# Mutating a nanobody against ComFB

The target is the late competence development protein ComFB from Methylococcaceae.

Target sequence: MSNINNYYERLVVDQLWSMAQKSKEPLPQDFIDDVACLALNRLPACYVRSMVDKSSYITDQAYQEMENAVAEAINQAIEQVRLNPRGQRD

Starting nanobody, numbered sequentially along the chain: QVQLVESGGGLVQAEGSLRLSCLVSGDIDNIFTEGWYRQAPGKQREFVARINANGNKVYADSVRGRFTISKDNSKKTLYLQMGSLQPEDTAVYYCRLLSFEIYWGQGTQVTVSS

Modelled complex:
Amino acid sequence: MSNINNYYERLVVDQLWSMAQKSKEPLPQDFIDDVACLALNRLPACYVRSMVDKSSYITDQAYQEMENAVAEAINQAIEQVRLNPRGQRD
Amino acid sequence: QVQLVESGGGLVQAEGSLRLSCLVSGDIDNIFTEGWYRQAPGKQREFVARINANGNKVYADSVRGRFTISKDNSKKTLYLQMGSLQPEDTAVYYCRLLSFEIYWGQGTQVTVSS
Repeated sequence: MSNINNYYERLVVDQLWSMAQKSKEPLPQDFIDDVACLALNRLPACYVRSMVDKSSYITDQAYQEMENAVAEAINQAIEQVRLNPRGQRD
Repeated sequence: QVQLVESGGGLVQAEGSLRLSCLVSGDIDNIFTEGWYRQAPGKQREFVARINANGNKVYADSVRGRFTISKDNSKKTLYLQMGSLQPEDTAVYYCRLLSFEIYWGQGTQVTVSS
């Protein structure tokens, strides 16, 4: 039975977990969730049946471009959250 | 605390060159991007260039091919090499670090005369 996965979702979650573990202070879950949602909405869909199979078929350069796109999306998501923090909405 | 101090700004004629430096002092645990922004009189601050955490460099369309961002991790210094400067490049240039906190420098004035 094959599963349907979003390849970018895994990359975003992995990078956010790594960043949260290195933060000087614990990050609010709402911040992490907001950044993840905003980052994923900036990325194209990349649905796959197997994450392992996808990783086996892409070139190193294509993978690097995907990581570049994820880093960019997270950068812009963090900026957006900083400009409109959840706790400050009317 | 983390501080960013820009230098290298000044007055230059059109088609001239300048190199901006941004010295980073203090401890930063996790840096996503390092970059340059600028603000011309009466305008909003706008993106110029950045280096993402994976080393990829991104430029605003208006400066692509004329500006080069680089960094020297051993000196904790971010650079912006600006060439073929035009009067519309006149602005206060700010360096910026994005981690889980956002850090800005105080800015350095670049003025390009025609």

All structures and binding effects described here are computed predictions rather than laboratory measurements.

## Round 1: V58N

The first mutation replaces binder V58, a CDR2 residue that grazes target E72, with asparagine. The binder with V58N is a stronger predicted hit than the starting design and becomes the template for further mutation. N58 hydrogen-bonds to the backbone of target N68, which a valine side chain cannot do, and binder N54 gains a bond to target S18. A polar amide probably suits this polar patch.

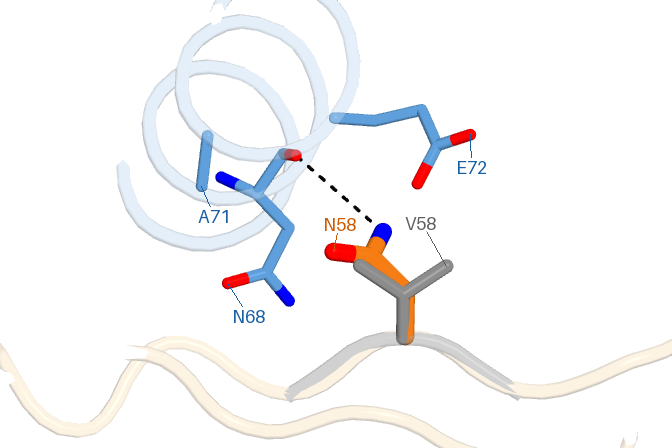
V58N near target N68, A71 and E72, with the old binder laid onto the new pose (old side chain gray, new orange, target blue). Dashes in these pictures mark polar contacts in a single prediction; some don't hold up in repeat predictions, and the text doesn't count them.

## Round 2: N30K and F32D

In CDR1, N30 hydrogen-bonds to target S23 and touches L27, while F32 lies against target M19, L27, F31 and I78. The predicted bottom line on N30K with F32D is much poorer binding. No reliable pose emerges. Placing a carboxylate in a hydrophobic patch is a likely cause, although the lysine may contribute.

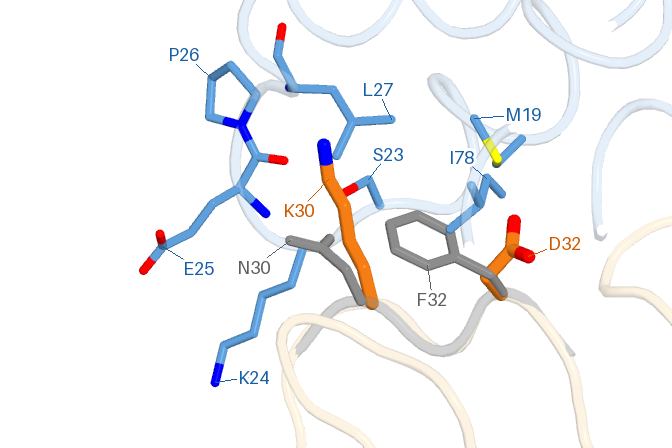
F32D and N30K laid onto the earlier pose, with target M19, S23 through L27, and I78.

## Round 3: N58D

Binder N58, bonded to the backbone of target N68, becomes aspartate. N58D leaves the modelled hold on the target far looser than the template's, with no dependable pose. Aspartate cannot donate a side-chain hydrogen bond, and nearby target E72 may repel it.

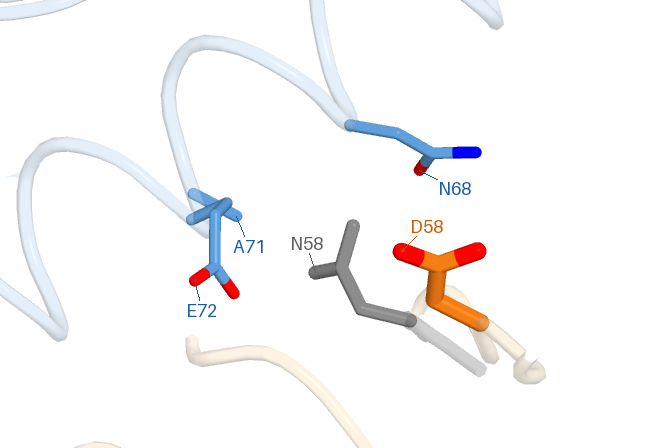
N58D beside target N68, A71 and E72.

## Round 4: S99T

S99 in CDR3, which only brushes target R82, becomes threonine. With S99T, the predicted hold loosens sharply. The binder cannot be placed with confidence, a result that serine's marginal contact does not explain.

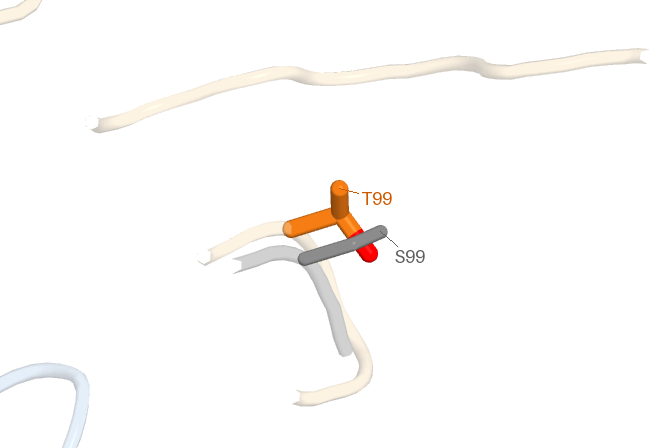
S99T, with no target residue close enough to draw.

## Round 5: R50G

R50 in CDR2 forms a salt bridge with target E72 and rests against N75. The binder with R50G is a far weaker predicted hit than the template. It finds no convincing pose, plausibly because glycine removes both the charge pairing and the side chain's bulk.

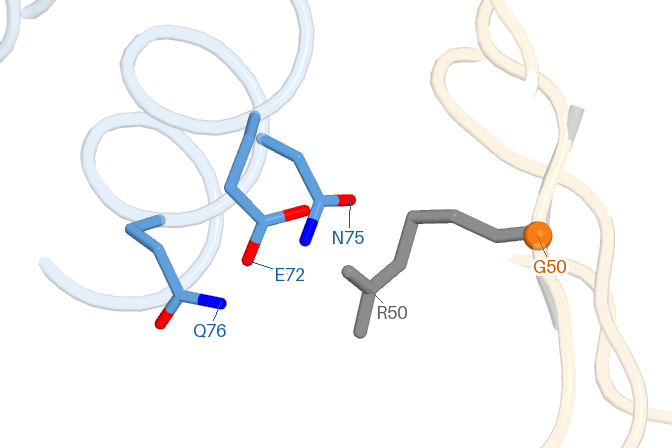
R50G laid onto the earlier pose, with target E72, N75 and Q76.

## Round 6: N56Y and F100W

N56 in CDR2 touches target A71, while F100 in CDR3 meets target L27 and F31 and makes a backbone hydrogen bond with R82. The verdict on N56Y with F100W is improved predicted binding, and both enter the template.

Y56 spans target Q15, E67 and A71, and W100 adds target P28 to the contacts phenylalanine made. Binder N54 settles against target S18 and M19, although binder N30 and N58 lose their hydrogen bonds. The larger aromatic side chains probably help by covering more surface, but neither can be credited separately.

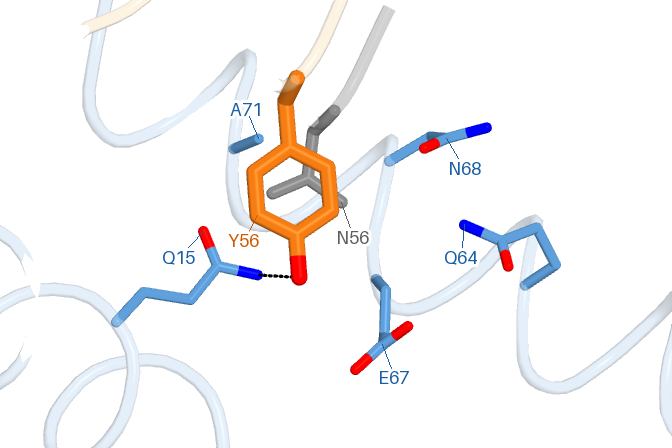
N56Y among target Q15, Q64, E67, N68 and A71.

## Round 7: A53D

A53 in CDR2, in faint contact with target M19 and K22, becomes aspartate. A53D leaves the predicted hold about as it was, so the template keeps alanine. D53 lies against target K22 and forms a backbone hydrogen bond with it, but binder N54 loses contacts with target S18 and M19. Gain and loss may cancel.

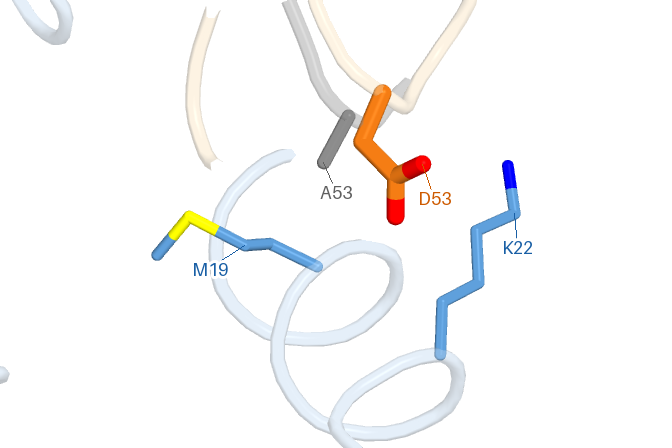
A53D beside target M19 and K22.

## Round 8: A53P and Y56H

Binder A53 skims target M19 and K22, and binder Y56 covers target Q15, E67 and A71. With A53P and Y56H, the computed hold loosens greatly, and no trustworthy pose remains. Proline may distort CDR2, or histidine may cover too little of tyrosine's site.

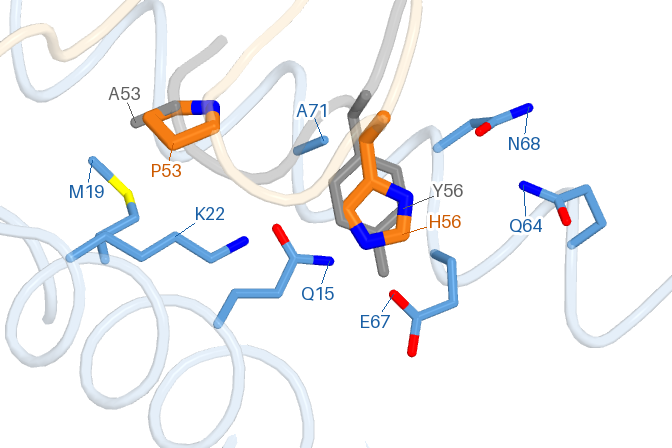
Y56H and A53P, with target residues including Q15, M19, K22, E67 and A71.

## Round 9: D29E and R50K

D29 in CDR1 sits near the like-charged target E25, while binder R50 pairs with target E72 and touches N75. The binder with D29E and R50K is a comparable predicted hit to the template, which stays unchanged. E29 now touches E25, with the same charge mismatch, and K50 keeps the salt bridge but loses N75. Set beside R50G, this suggests that positive charge is what matters at position 50.

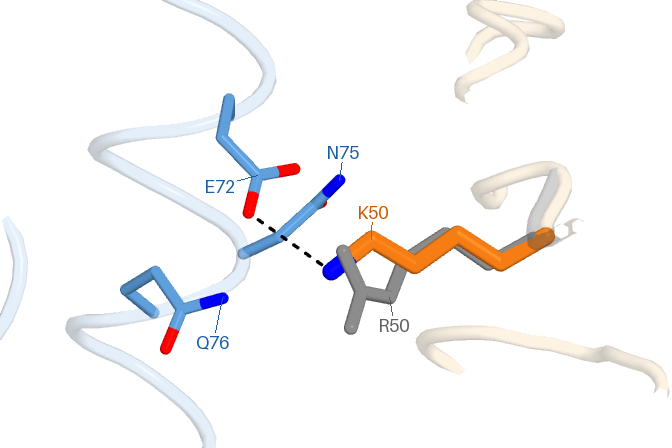
R50K beside target E72, N75 and Q76.

## Round 10: N52Y

N52 in CDR2, hydrogen-bonded to target N75, becomes tyrosine. The bottom line on N52Y is much poorer predicted binding. Y52 lies against target A71, E72 and N75, but the pose shifts: binder D29 meets target S23 and K24, and binder F32 leaves target L27 and F31. In this template, accommodating the ring seems to cost hydrophobic contact elsewhere.

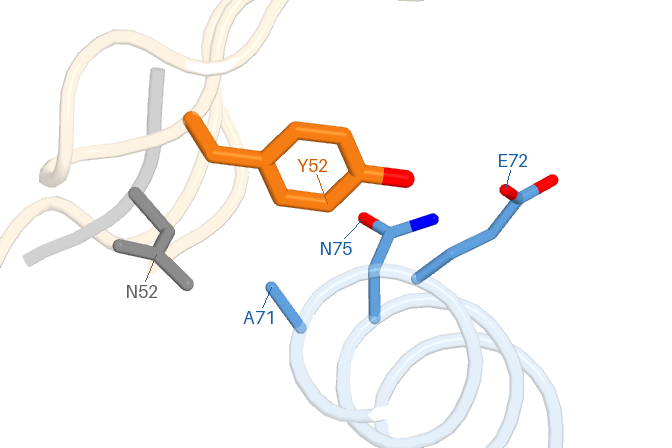
N52Y with target A71, E72 and N75.

## Round 11: W100M and I102F

In CDR3, W100 rests on target L27, P28 and F31, while I102 just reaches target R82. W100M with I102F leaves the predicted hold looser than the template's. F102 leans on R82, and M100 keeps the backbone bond with it but loses tryptophan's hydrophobic contacts. That loss probably outweighs the gain, though neither mutation is isolated.

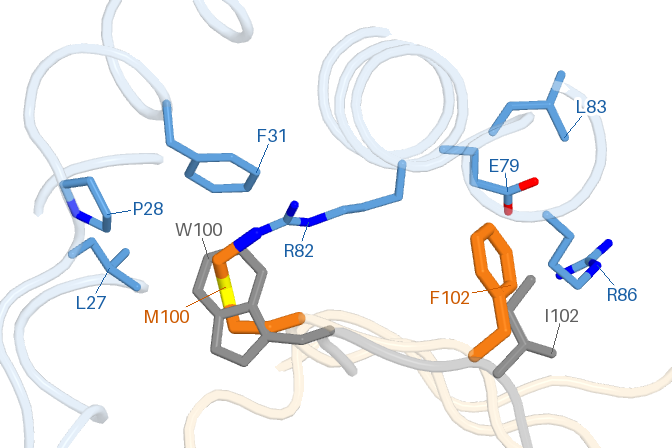
W100M and I102F, with target residues including L27, P28, F31 and R82.

## Round 12: T33L

T33 in CDR1, which touches target N75, becomes leucine. With T33L, the modelled hold loosens. Yet L33 reaches target N75, I78 and E79, and binder Y37 and R50 gain polar contacts with E79. These contacts do not explain the decline; the site may simply prefer a small polar residue.

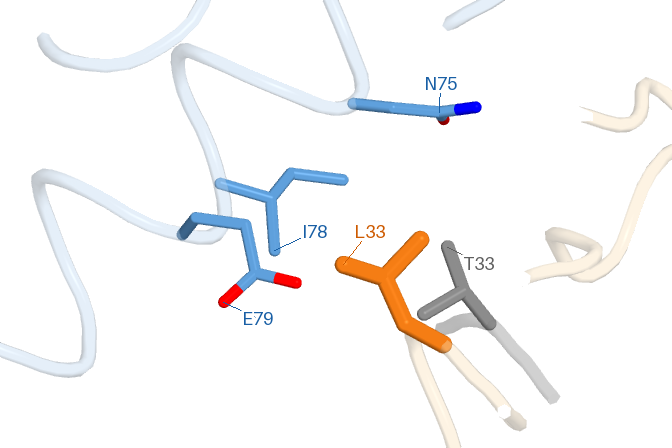
T33L beside target N75, I78 and E79.

## Round 13: N30F and E101D

Binder N30 touches target L27, and E101 in CDR3 grazes target R82. The predicted result of N30F with E101D is improved binding, and both join the template. F30 lies across target M19, K22 and S23, whereas D101 remains marginal. Binder D29 also escapes the like charge of target E25. The added aromatic contact is a plausible cause, but a contribution from D101 cannot be excluded.

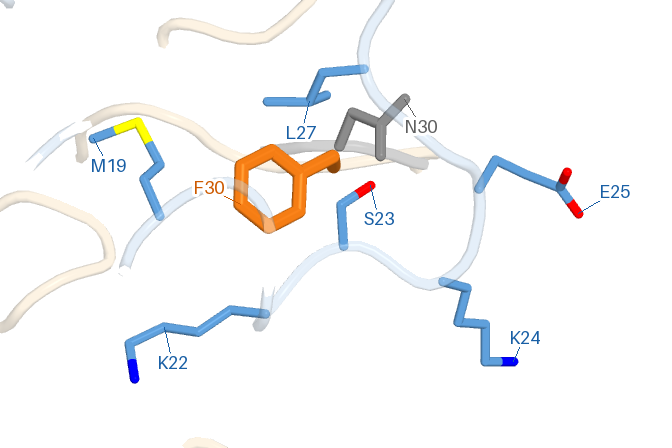
N30F with target M19, K22 through E25, and L27.

## Round 14: K57T and S99N

K57 in CDR2 and S99 in CDR3 lightly touch target N68 and R82, respectively. The binder with K57T and S99N is a far weaker predicted hit than the template. T57 has no lasting contact, and N99 remains peripheral. Binder T33 loses a hydrogen bond to target N75 as binder N52 gains one, and binder L98 trades target I78 for R82, so the harm may be indirect.

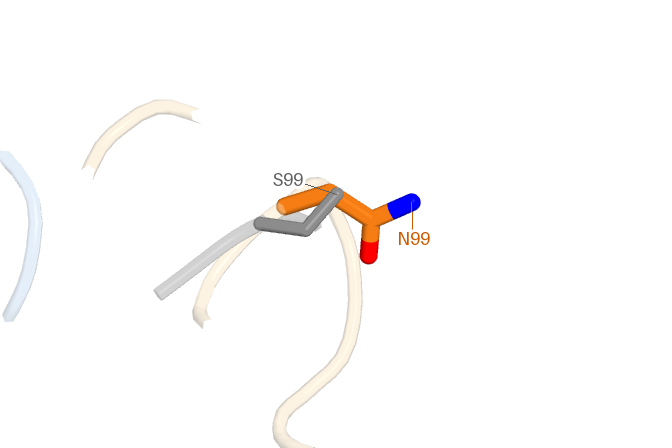
S99N, with no target residue near enough to show.

## Round 15: N52Y and S99N

Binder N52 now only skims target M19 and A71, and binder S99 brushes target R82. N52Y with S99N leaves the predicted hold roughly as it was, and neither is kept. Y52 again meets target A71, E72 and N75 in a shifted pose. Binder F32 loses target L27, F31 and I78, perhaps offset by a new salt bridge from binder D27 to target K24. Both mutations appear in much poorer variants above, so their effects seem to depend on context.

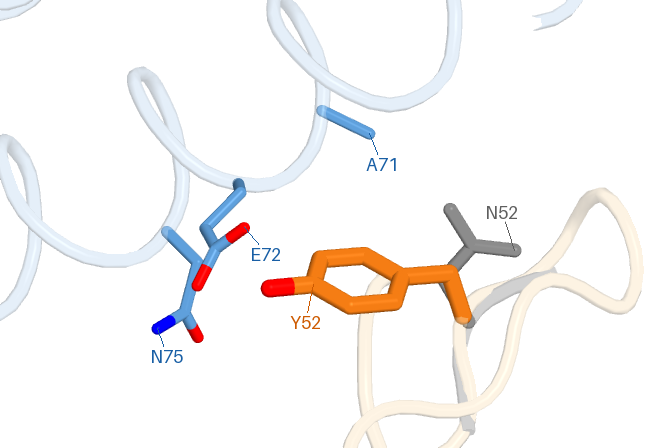
N52Y with target A71, E72 and N75, the old binder laid onto the new pose.

## Round 16: E34M and N52Y

E34 in CDR1 has no persistent target contact, and binder N52 lies at the edge of target M19 and A71. With E34M and N52Y, the predicted hold loosens drastically. No credible pose is available to show whether tyrosine's bulk, the lost charge or both are responsible.

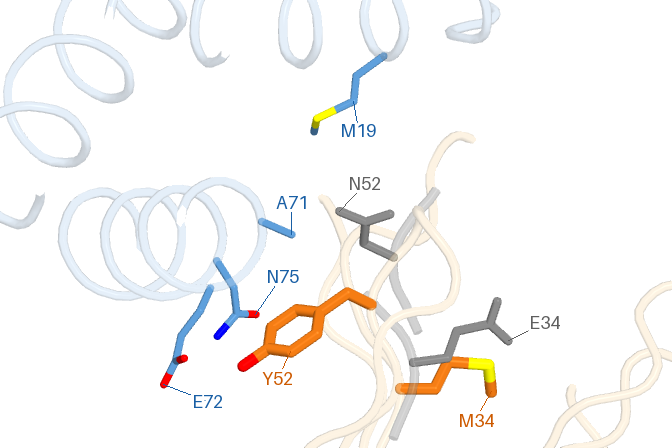
N52Y and E34M with target M19, A71, E72 and N75.

## Round 17: F30P and L98I

Binder F30 covers target M19, K22 and S23, and L98 in CDR3 touches target I78 and E79. The binder with F30P and L98I is a far weaker predicted hit than the template. P30 keeps the same neighbours and I98 meets target N75 and I78, but the pose shifts and binder F32 loses target L27 and F31. Proline's rigidity or isoleucine's branching may reshape the loops.

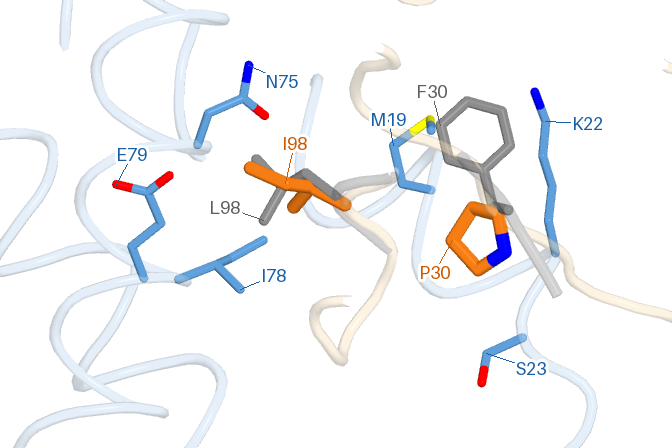
F30P and L98I with target M19, K22, S23, N75, I78 and E79, the old binder laid onto the new pose.

## The final design and what ComFB favors

The best design is the template from round 13, carrying N30F, N56Y, V58N, F100W and E101D. Its pose is confidently modelled, and its predicted binding is far better than the starting design's.

Final sequence: QVQLVESGGGLVQAEGSLRLSCLVSGDIDFIFTEGWYRQAPGKQREFVARINANGYKNYADSVRGRFTISKDNSKKTLYLQMGSLQPEDTAVYYCRLLSWDIYWGQGTQVTVSS

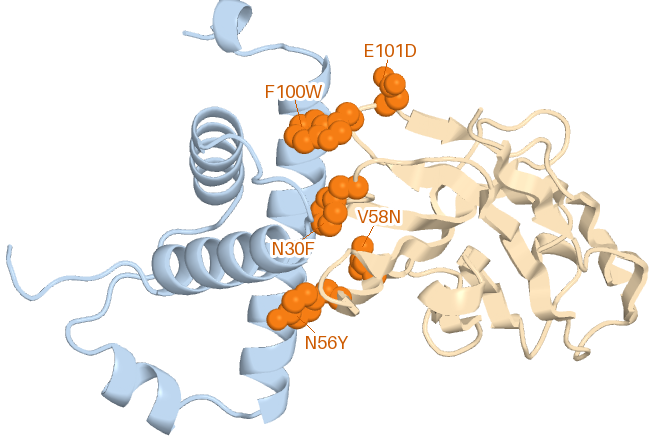
The final complex, with the target pale blue, the binder pale orange and the mutated side chains as orange spheres.

The predictions favor aromatic cover of the target's hydrophobic patch. Binder F32 sits on target M19, L27, F31 and I78, flanked by binder F30, W100 and the aliphatic L98. Another aromatic, binder Y56, spans target Q15, E67 and A71.

Around these, the predictions favor positive charge at binder positions 50 and 96, facing target E72 and E79, although position 96 is untested. Small, neutral hydrogen-bonding residues complete the interface: binder T33 to target N75, binder N54 to target Q15, S18 and M19, and binder N58 to target E72.

They disfavor an acid at binder position 58, glycine at 50, leucine at 33 and threonine at 99. On the less certain evidence of paired mutations, they also disfavor charge in the hydrophobic patch, loop prolines and smaller side chains at 56 or 100. Tyrosine at 52 is risky, and no variant that pulls binder F32 off target L27 and F31 improves predicted binding.